Substitutions in a minibinder against a Streptomyces DUF317 domain-containing protein

The target is a DUF317 domain-containing protein from Streptomyces.

Target sequence: MSEYNIYAGHRQPQAPVVTLAKTLWADLEAAFGIRFSGDADGQSPSFTWRDNERWLSIWVAVPPDLDEPHHSHPARVTANQPDSDAWAHRVFNALEATNRYSLFMIEDDEDLVRTNSELARTQWEDR

Starting binder sequence: MKRKKLTAKERRYYELSMMFYYAFRDYLRGKSKELKEDLLFFIEQYKDEIEEIAKKDPEFKEALEEVLR

Folding the sequences together gives this model.
């Protein structure tokens, strides 16, 4: 079963990684009418949500990884549901609609399936 | 400490290890709103990776065992 990870960074990096986590948290709660659980305190903020069918998790690397495109996209949003990529695409669309994020989506840690950043695409292909 | 470039497998190991360790720690300390049943759901979704991490990381293993009690 495929796993979808959407890596996110600020379009214009301006704030600490904790601020990225809180912005993602707020945007996704607003977009889907959900409430995350988890704890924003500490070194690597993480948040989770699920229902009977789908789940989300947000994890933010502090410090960011050294390699691009991951270095500029330290937040990882996992958006999975059984036997479908529809949820992952809905989550990507919701984040893209905010116009706050540079995003790239990886299937099974191997395949770039979607991005709103040509730079991230080039960096991924050159890795 | 100097970090080197990570393979996709190494990155997945690191990300899952950190994510679950902090989730276990915060749950055990009463800092998380997360219900045990939700944490168990996520453990099951990643059970193979969590077992691999627990074999290599005693501190992770201890936290996992405490959550599962």
């Amino acid at each position: 079963m495929s796993e979808y990870n959407i890596y996110a960074g600020h379009r214009q990096p301006q704030a600490p990684v904790v601020t990225l986590a809180k912005t993602l948290w707020a945007d996704l709660e607003a977009a889907f009418g959900i409430r995350f659980s988890g704890d924003a305190d500490g070194q690597s903020p993480s948040f989770t949500w699920r229902d009977n069918e789908r789940w989300l998790s947000i994890w933010v690397a502090v410090p960011p990884d050294l390699d691009e495109p991951h270095h500029s996209h330290p937040a990882r949003v996992t958006a999975n549901q059984p036997d479908s990529d529809a949820w992952a695409h809905r989550v990507f669309n919701a984040l893209e609609a905010t116009n706050r994020y540079s995003l790239f989506m990886i299937e099974d840690d191997e395949d770039l399936v979607r991005t709103n950043s040509e730079l991230a695409r080039t960096q991924w292909e050159d890795r | 400490m100097k970090r080197k470039k990570l393979t996709a497998k190494e990155r997945r190991y690191y990300e899952l290890s950190m994510m679950f360790y902090y989730a276990f720690r915060d749950y055990l300390r009463g800092k998380s709103k997360e219900l045990k049943e939700d944490l168990l759901f996520f453990i099951e979704q990643y059970k193979d990776e969590i077992e691999e991490i627990a074999k290599k990381d005693p501190e992770f293993k201890e936290a996992l065992e405490e959550v599962l009690r």

All structures and changes in binding described here are computed predictions, not measurements.

The first mutant, F41→Y + Y46→W, is predicted to weaken affinity relative to the starting design, which remains the reference. In the binder's second helix, F41 rests against target R50 and W55, and Y46 hydrogen bonds to target E3. The mutant cannot be placed reliably on the target, so its contacts are unknown. The bulkier rings may fit poorly, but their effects cannot be separated.

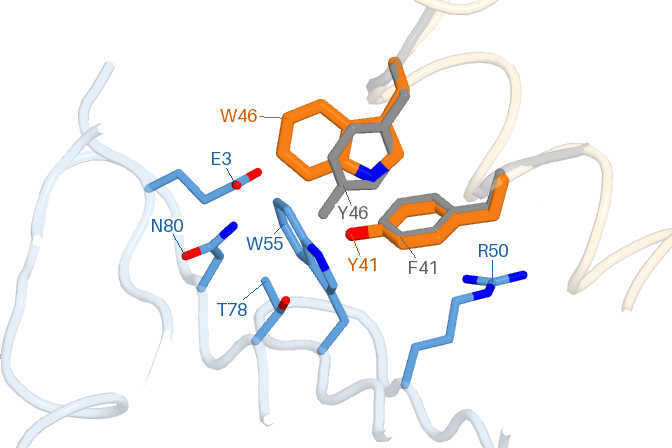
F41→Y + Y46→W overlaid on the reference pose, with old side chains gray, new ones orange, and target residues including E3, R50 and W55 blue. Here and below, any dashes link polar atoms that lie close in one sampled model; the text goes by what most predictions agree on, which may be fewer bonds.

The effect of K31→L is reduced target engagement in the prediction, so the reference stands. Binder K31 lies in the loop between the helices and only grazes target D39. Leucine removes a positive charge near that acid, which might cost some attraction, though the mutant's pose is too uncertain to confirm this.

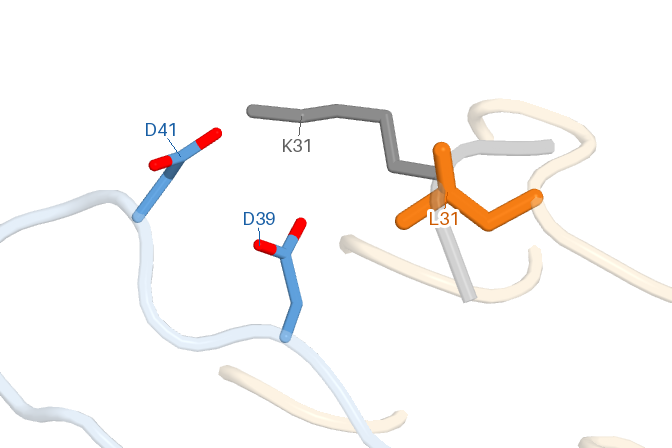
K31→L overlaid on the reference pose, near target D39 and D41.

M19→F is computed to be favorable for binding and becomes the reference. In the binder's first helix, methionine lies against target W59. Phenylalanine keeps that contact and also reaches target S46, T48 and S57, suggesting that broader coverage of these strands helps. Elsewhere, binder E34 gains a hydrogen bond to target T48, while binder K33 comes near the similarly charged target R35.

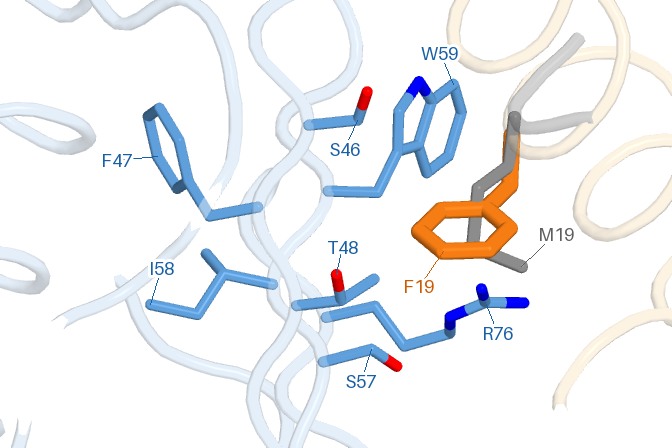
M19→F with target S46, T48, S57 and W59.

Once D38→A + Y46→Q is introduced, the design is expected to bind far more weakly, and the pair is dropped. In the reference's second helix, D38 forms a salt bridge with target R50, while Y46 both leans on and hydrogen bonds to target E3. Alanine cannot pair with a charge, and glutamine lacks the aromatic face. Either loss could matter, and no dependable model of the complex emerges.

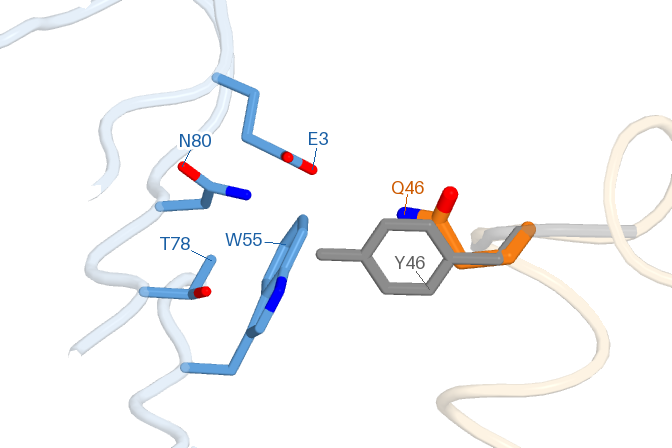
Y46→Q overlaid on the reference pose, near target E3, W55, T78 and N80.

For M18→V, the predicted consequence is a loss in complex formation, so methionine stays. M18, on the binder's first helix, sits against target W59. Valine is shorter and, being beta-branched, less suited to a helix. Reach or helix stability may suffer, although the mutant's placement is unresolved.

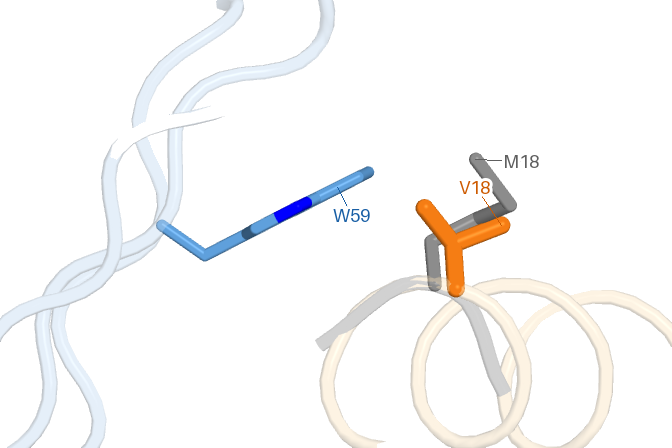
M18→V beside target W59.

F19→Q + Y22→A improves predicted affinity, and both substitutions enter the reference. Binder Q19 still lies against target W59, but trades the ring's wider packing for hydrogen bonds to target S57 and R76. Binder A22 touches target S44, as tyrosine does. In the binder's second helix, D38 gains a hydrogen bond to target S37 and contact with target T48, and Y46 meets target W55. Binder Y14 leaves target W59, and binder E15 and K33 no longer crowd the like charges of target D65 and R35, respectively. The smaller side chains may let the helices settle better while the amide satisfies polar partners, but neither substitution can be credited alone.

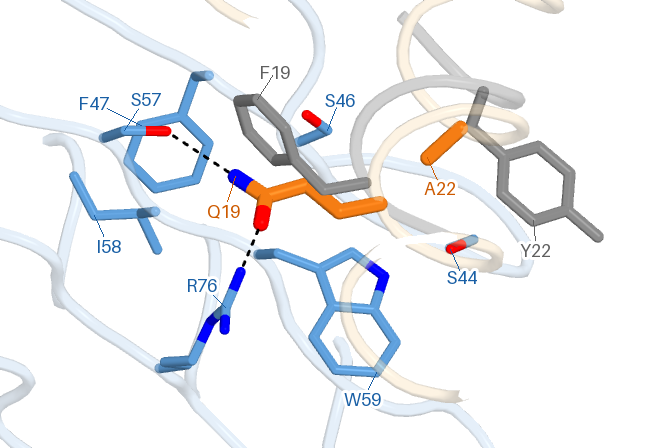
F19→Q + Y22→A with target S44, S57, W59 and R76.

With D38→N, modelled target engagement is greatly reduced, and the reference is unchanged. Binder N38 keeps the hydrogen bond to target S37, but the salt bridge to target R50 becomes a hydrogen bond and the packing against target T48 goes. Binder E15 also loses its packing against target Y7. Asparagine is nearly the shape of aspartate, so the missing charge is the likely cause.

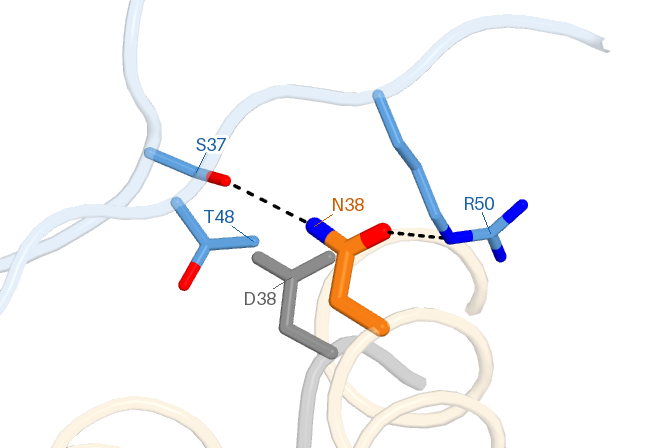
D38→N with target S37, T48 and R50.

The mutant D26→I + D38→S is predicted to be strongly unfavorable for binding and is set aside. D26, on the binder's first helix, sits close to another acid, target D39, so isoleucine could relieve repulsion. Serine at binder position 38, however, cannot form the salt bridge to target R50. That loss is a plausible cause given D38→N, but there is no trustworthy pose, and isoleucine may contribute too.

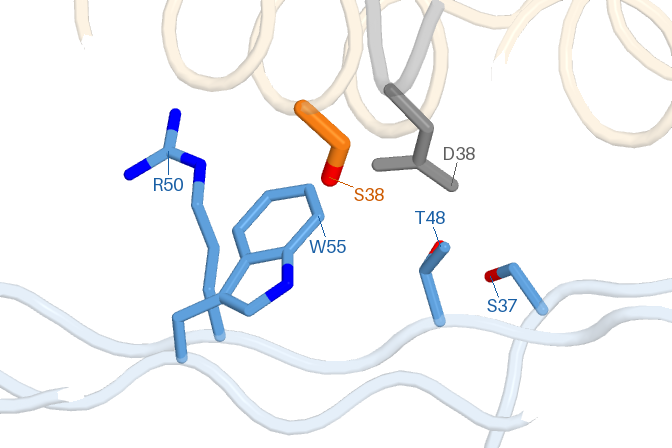
D38→S with target S37, T48, R50 and W55.

Once K2→Y is in place, the design becomes a much weaker binder in the prediction, so lysine is retained. This position is in the binder's N-terminal loop, and neither side chain makes lasting contact with the target. The contacts do not explain the result.

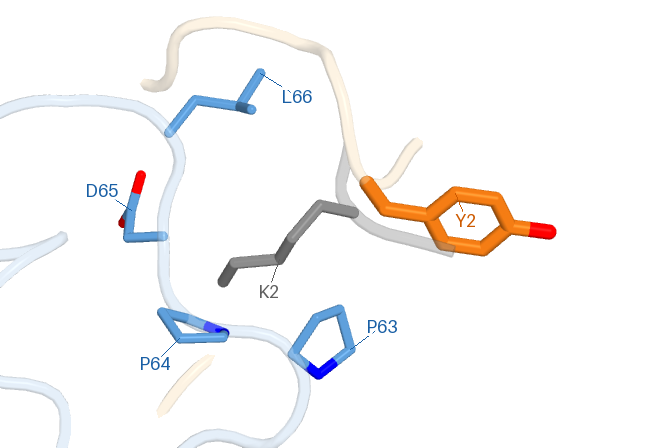
K2→Y with target P63, P64, D65 and L66.

D26→N + R29→K brings a computed gain in complex formation and is carried forward as the reference. On the binder's first helix, N26 removes the negative charge near target D39, rests on target G38 and hydrogen bonds to the backbone of target S46. Binder K29 preserves arginine's salt bridge to target D39. Exchanging repulsion for a hydrogen bond could account for the gain, although the substitutions are not tested apart.

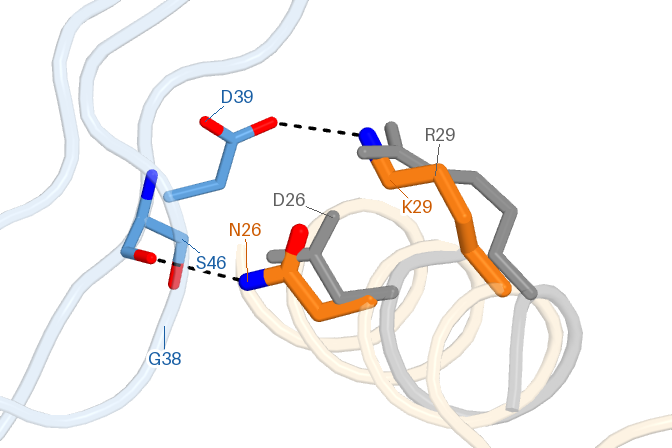
D26→N + R29→K with target G38, D39 and S46.

D38→N, repeated on this new reference, weakens predicted affinity and is not kept. Here binder N38 retains both the hydrogen bond to target S37 and the packing against target T48, but no longer engages target R50. This points more directly to the salt bridge as aspartate's advantage.

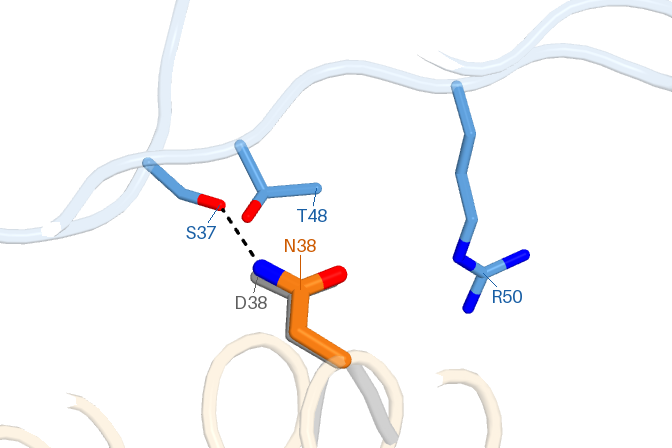
D38→N beside target S37, T48 and R50.

The effect of K5→E + E15→L is lower modelled engagement, leaving the reference as it is. K5, in the binder's N-terminal loop, touches target D67, whereas glutamate finds no stable partner, perhaps because that target loop is acidic. On the binder's first helix, L15 lies against target W59 and R76 but lacks glutamate's hydrogen bond to target Y7 and salt bridge to target R76. Hydrophobic contact may be a poor replacement here, though either substitution could be responsible.

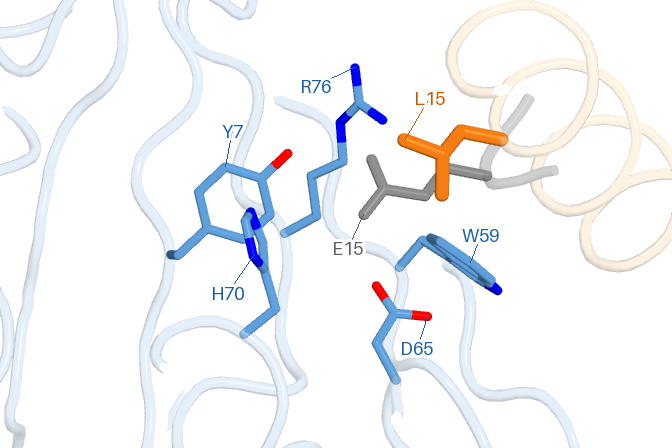
E15→L with target Y7, W59 and R76.

R25→Y + E37→P is computed to be unfavorable for binding and is dropped. Binder R25, in the first helix, hydrogen bonds to target S44, while tyrosine holds no consistent contact. Binder position 37 only brushes target R50 before and after, but proline may distort the second helix. Binder E34 also loses contact with target S37, and a new salt bridge from binder K31 to target D39 apparently does not compensate.

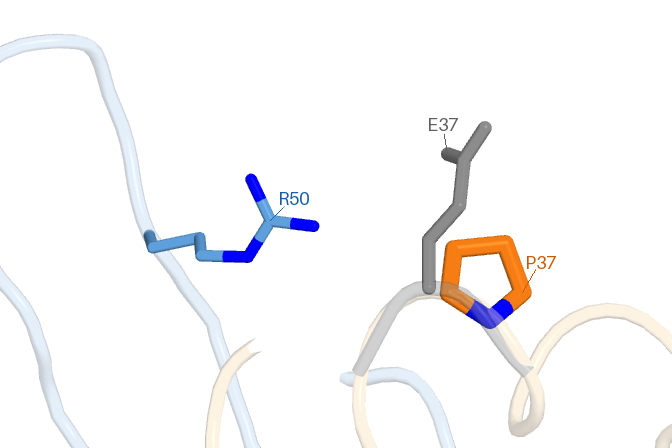
E37→P beside target R50.

Once A22→L + F42→I is introduced, binding is expected to be far weaker, and the reference holds. Binder A22 sits against target S44, and binder F42 against target W55. Leucine replaces a small side chain and isoleucine removes an aromatic ring, but the resulting complex is too uncertain to read. Size alone is a doubtful explanation at position 22, which holds tyrosine in earlier designs; side-chain shape at either site may matter.

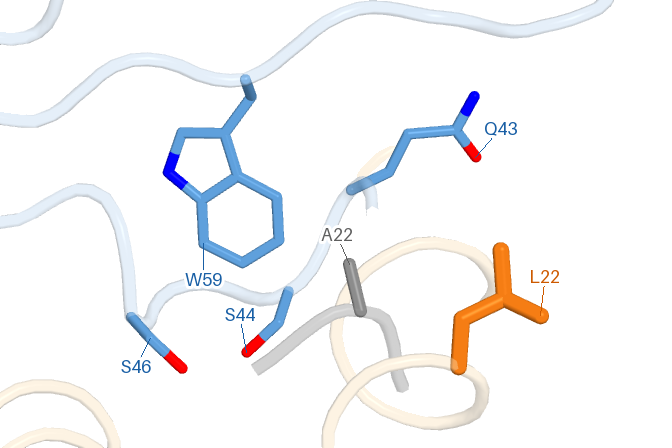
A22→L with target Q43, S44, S46 and W59.

For R11→Y + E34→S, the predicted consequence is a large loss in complex formation, and neither substitution is kept. On the binder's first helix, R11 forms salt bridges to target D65 and D67 and rests on target H70. Tyrosine lies against target D65 and H70 but offers this acidic loop no charge. On the binder's second helix, S34 loses glutamate's contact with target S37. Binder E15 also comes near the like charge of target D109. Poorer charge matching is a likely contributor, though the share of each substitution is unknown.

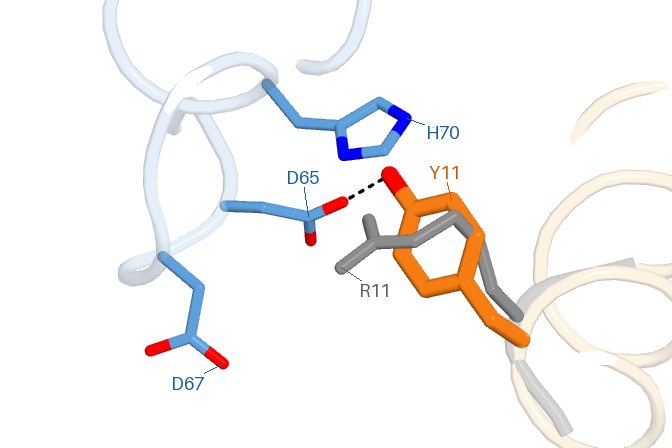
R11→Y with target D65, D67 and H70.

R12→Q + D38→E sharply weakens predicted affinity and is set aside. Binder R12, on the first helix, forms salt bridges to target E3 and D109 despite lying near target R76, and neutral glutamine cannot reproduce them. Glutamate keeps the charge at binder position 38, but its extra length may spoil the fit among target S37, T48 and R50. Without a reliable pose, both explanations remain tentative.

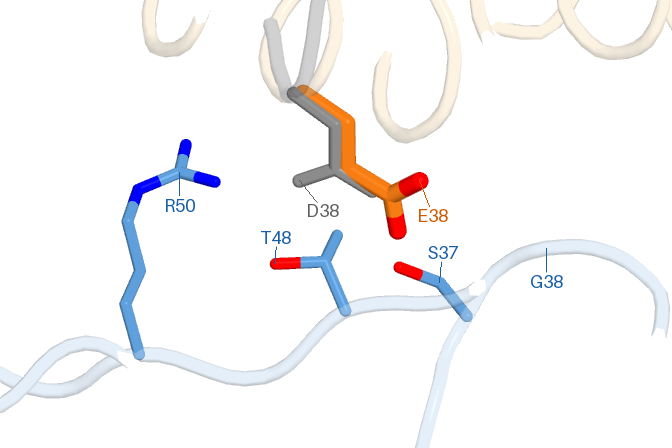
D38→E overlaid on the reference pose, near target S37, G38, T48 and R50.

The best design overall is the reference reached with D26→N + R29→K. Relative to the start it carries M19→Q + Y22→A + D26→N + R29→K, and it is predicted to bind far better, with a confidently modelled interface.

Final binder sequence: MKRKKLTAKERRYYELSMQFYAAFRNYLKGKSKELKEDLLFFIEQYKDEIEEIAKKDPEFKEALEEVLR

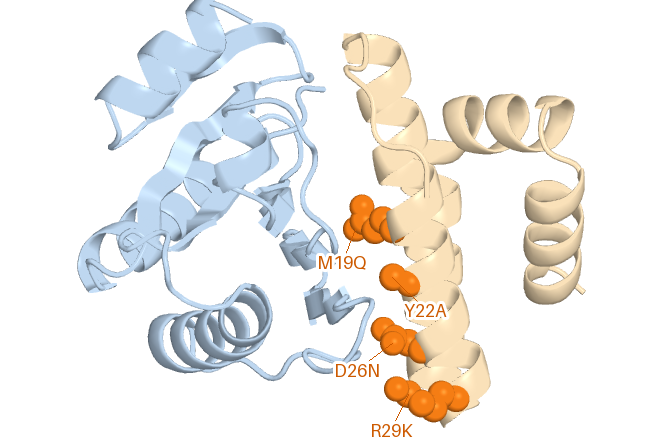
The whole final complex, with the target pale blue, the binder pale orange and the side chains that differ from the start as orange spheres.

The predictions favor a binder whose helices cover target W59 and W55 and match the charges around them. On the binder's first helix, M18 and Q19 lie against target W59. Phenylalanine improves on methionine at position 19, and glutamine, hydrogen bonding to target S57 and R76, does better still when paired with alanine at 22. On the binder's second helix, the aromatic F41, F42 and Y46 join Q45 around target W55.

Among the charged positions, the clearest preference is for aspartate at binder position 38, opposite target R50. Paired substitutions suggest keeping binder R11 for target D65 and D67, binder R12 for target E3 and D109, binder E15 for target Y7 and R76, and binder R25 for target S44. Near target D39, the favored combination is a neutral amide at binder position 26 and a positive charge at 29.

The predictions disfavor neutralizing binder D38, shortening M18 to valine, and the loop substitutions K2→Y and K31→L, even though those lysines make little or no contact. With less certainty, they also argue against removing the binder's other salt bridges, altering its aromatic residues around target W55, or putting proline in its second helix.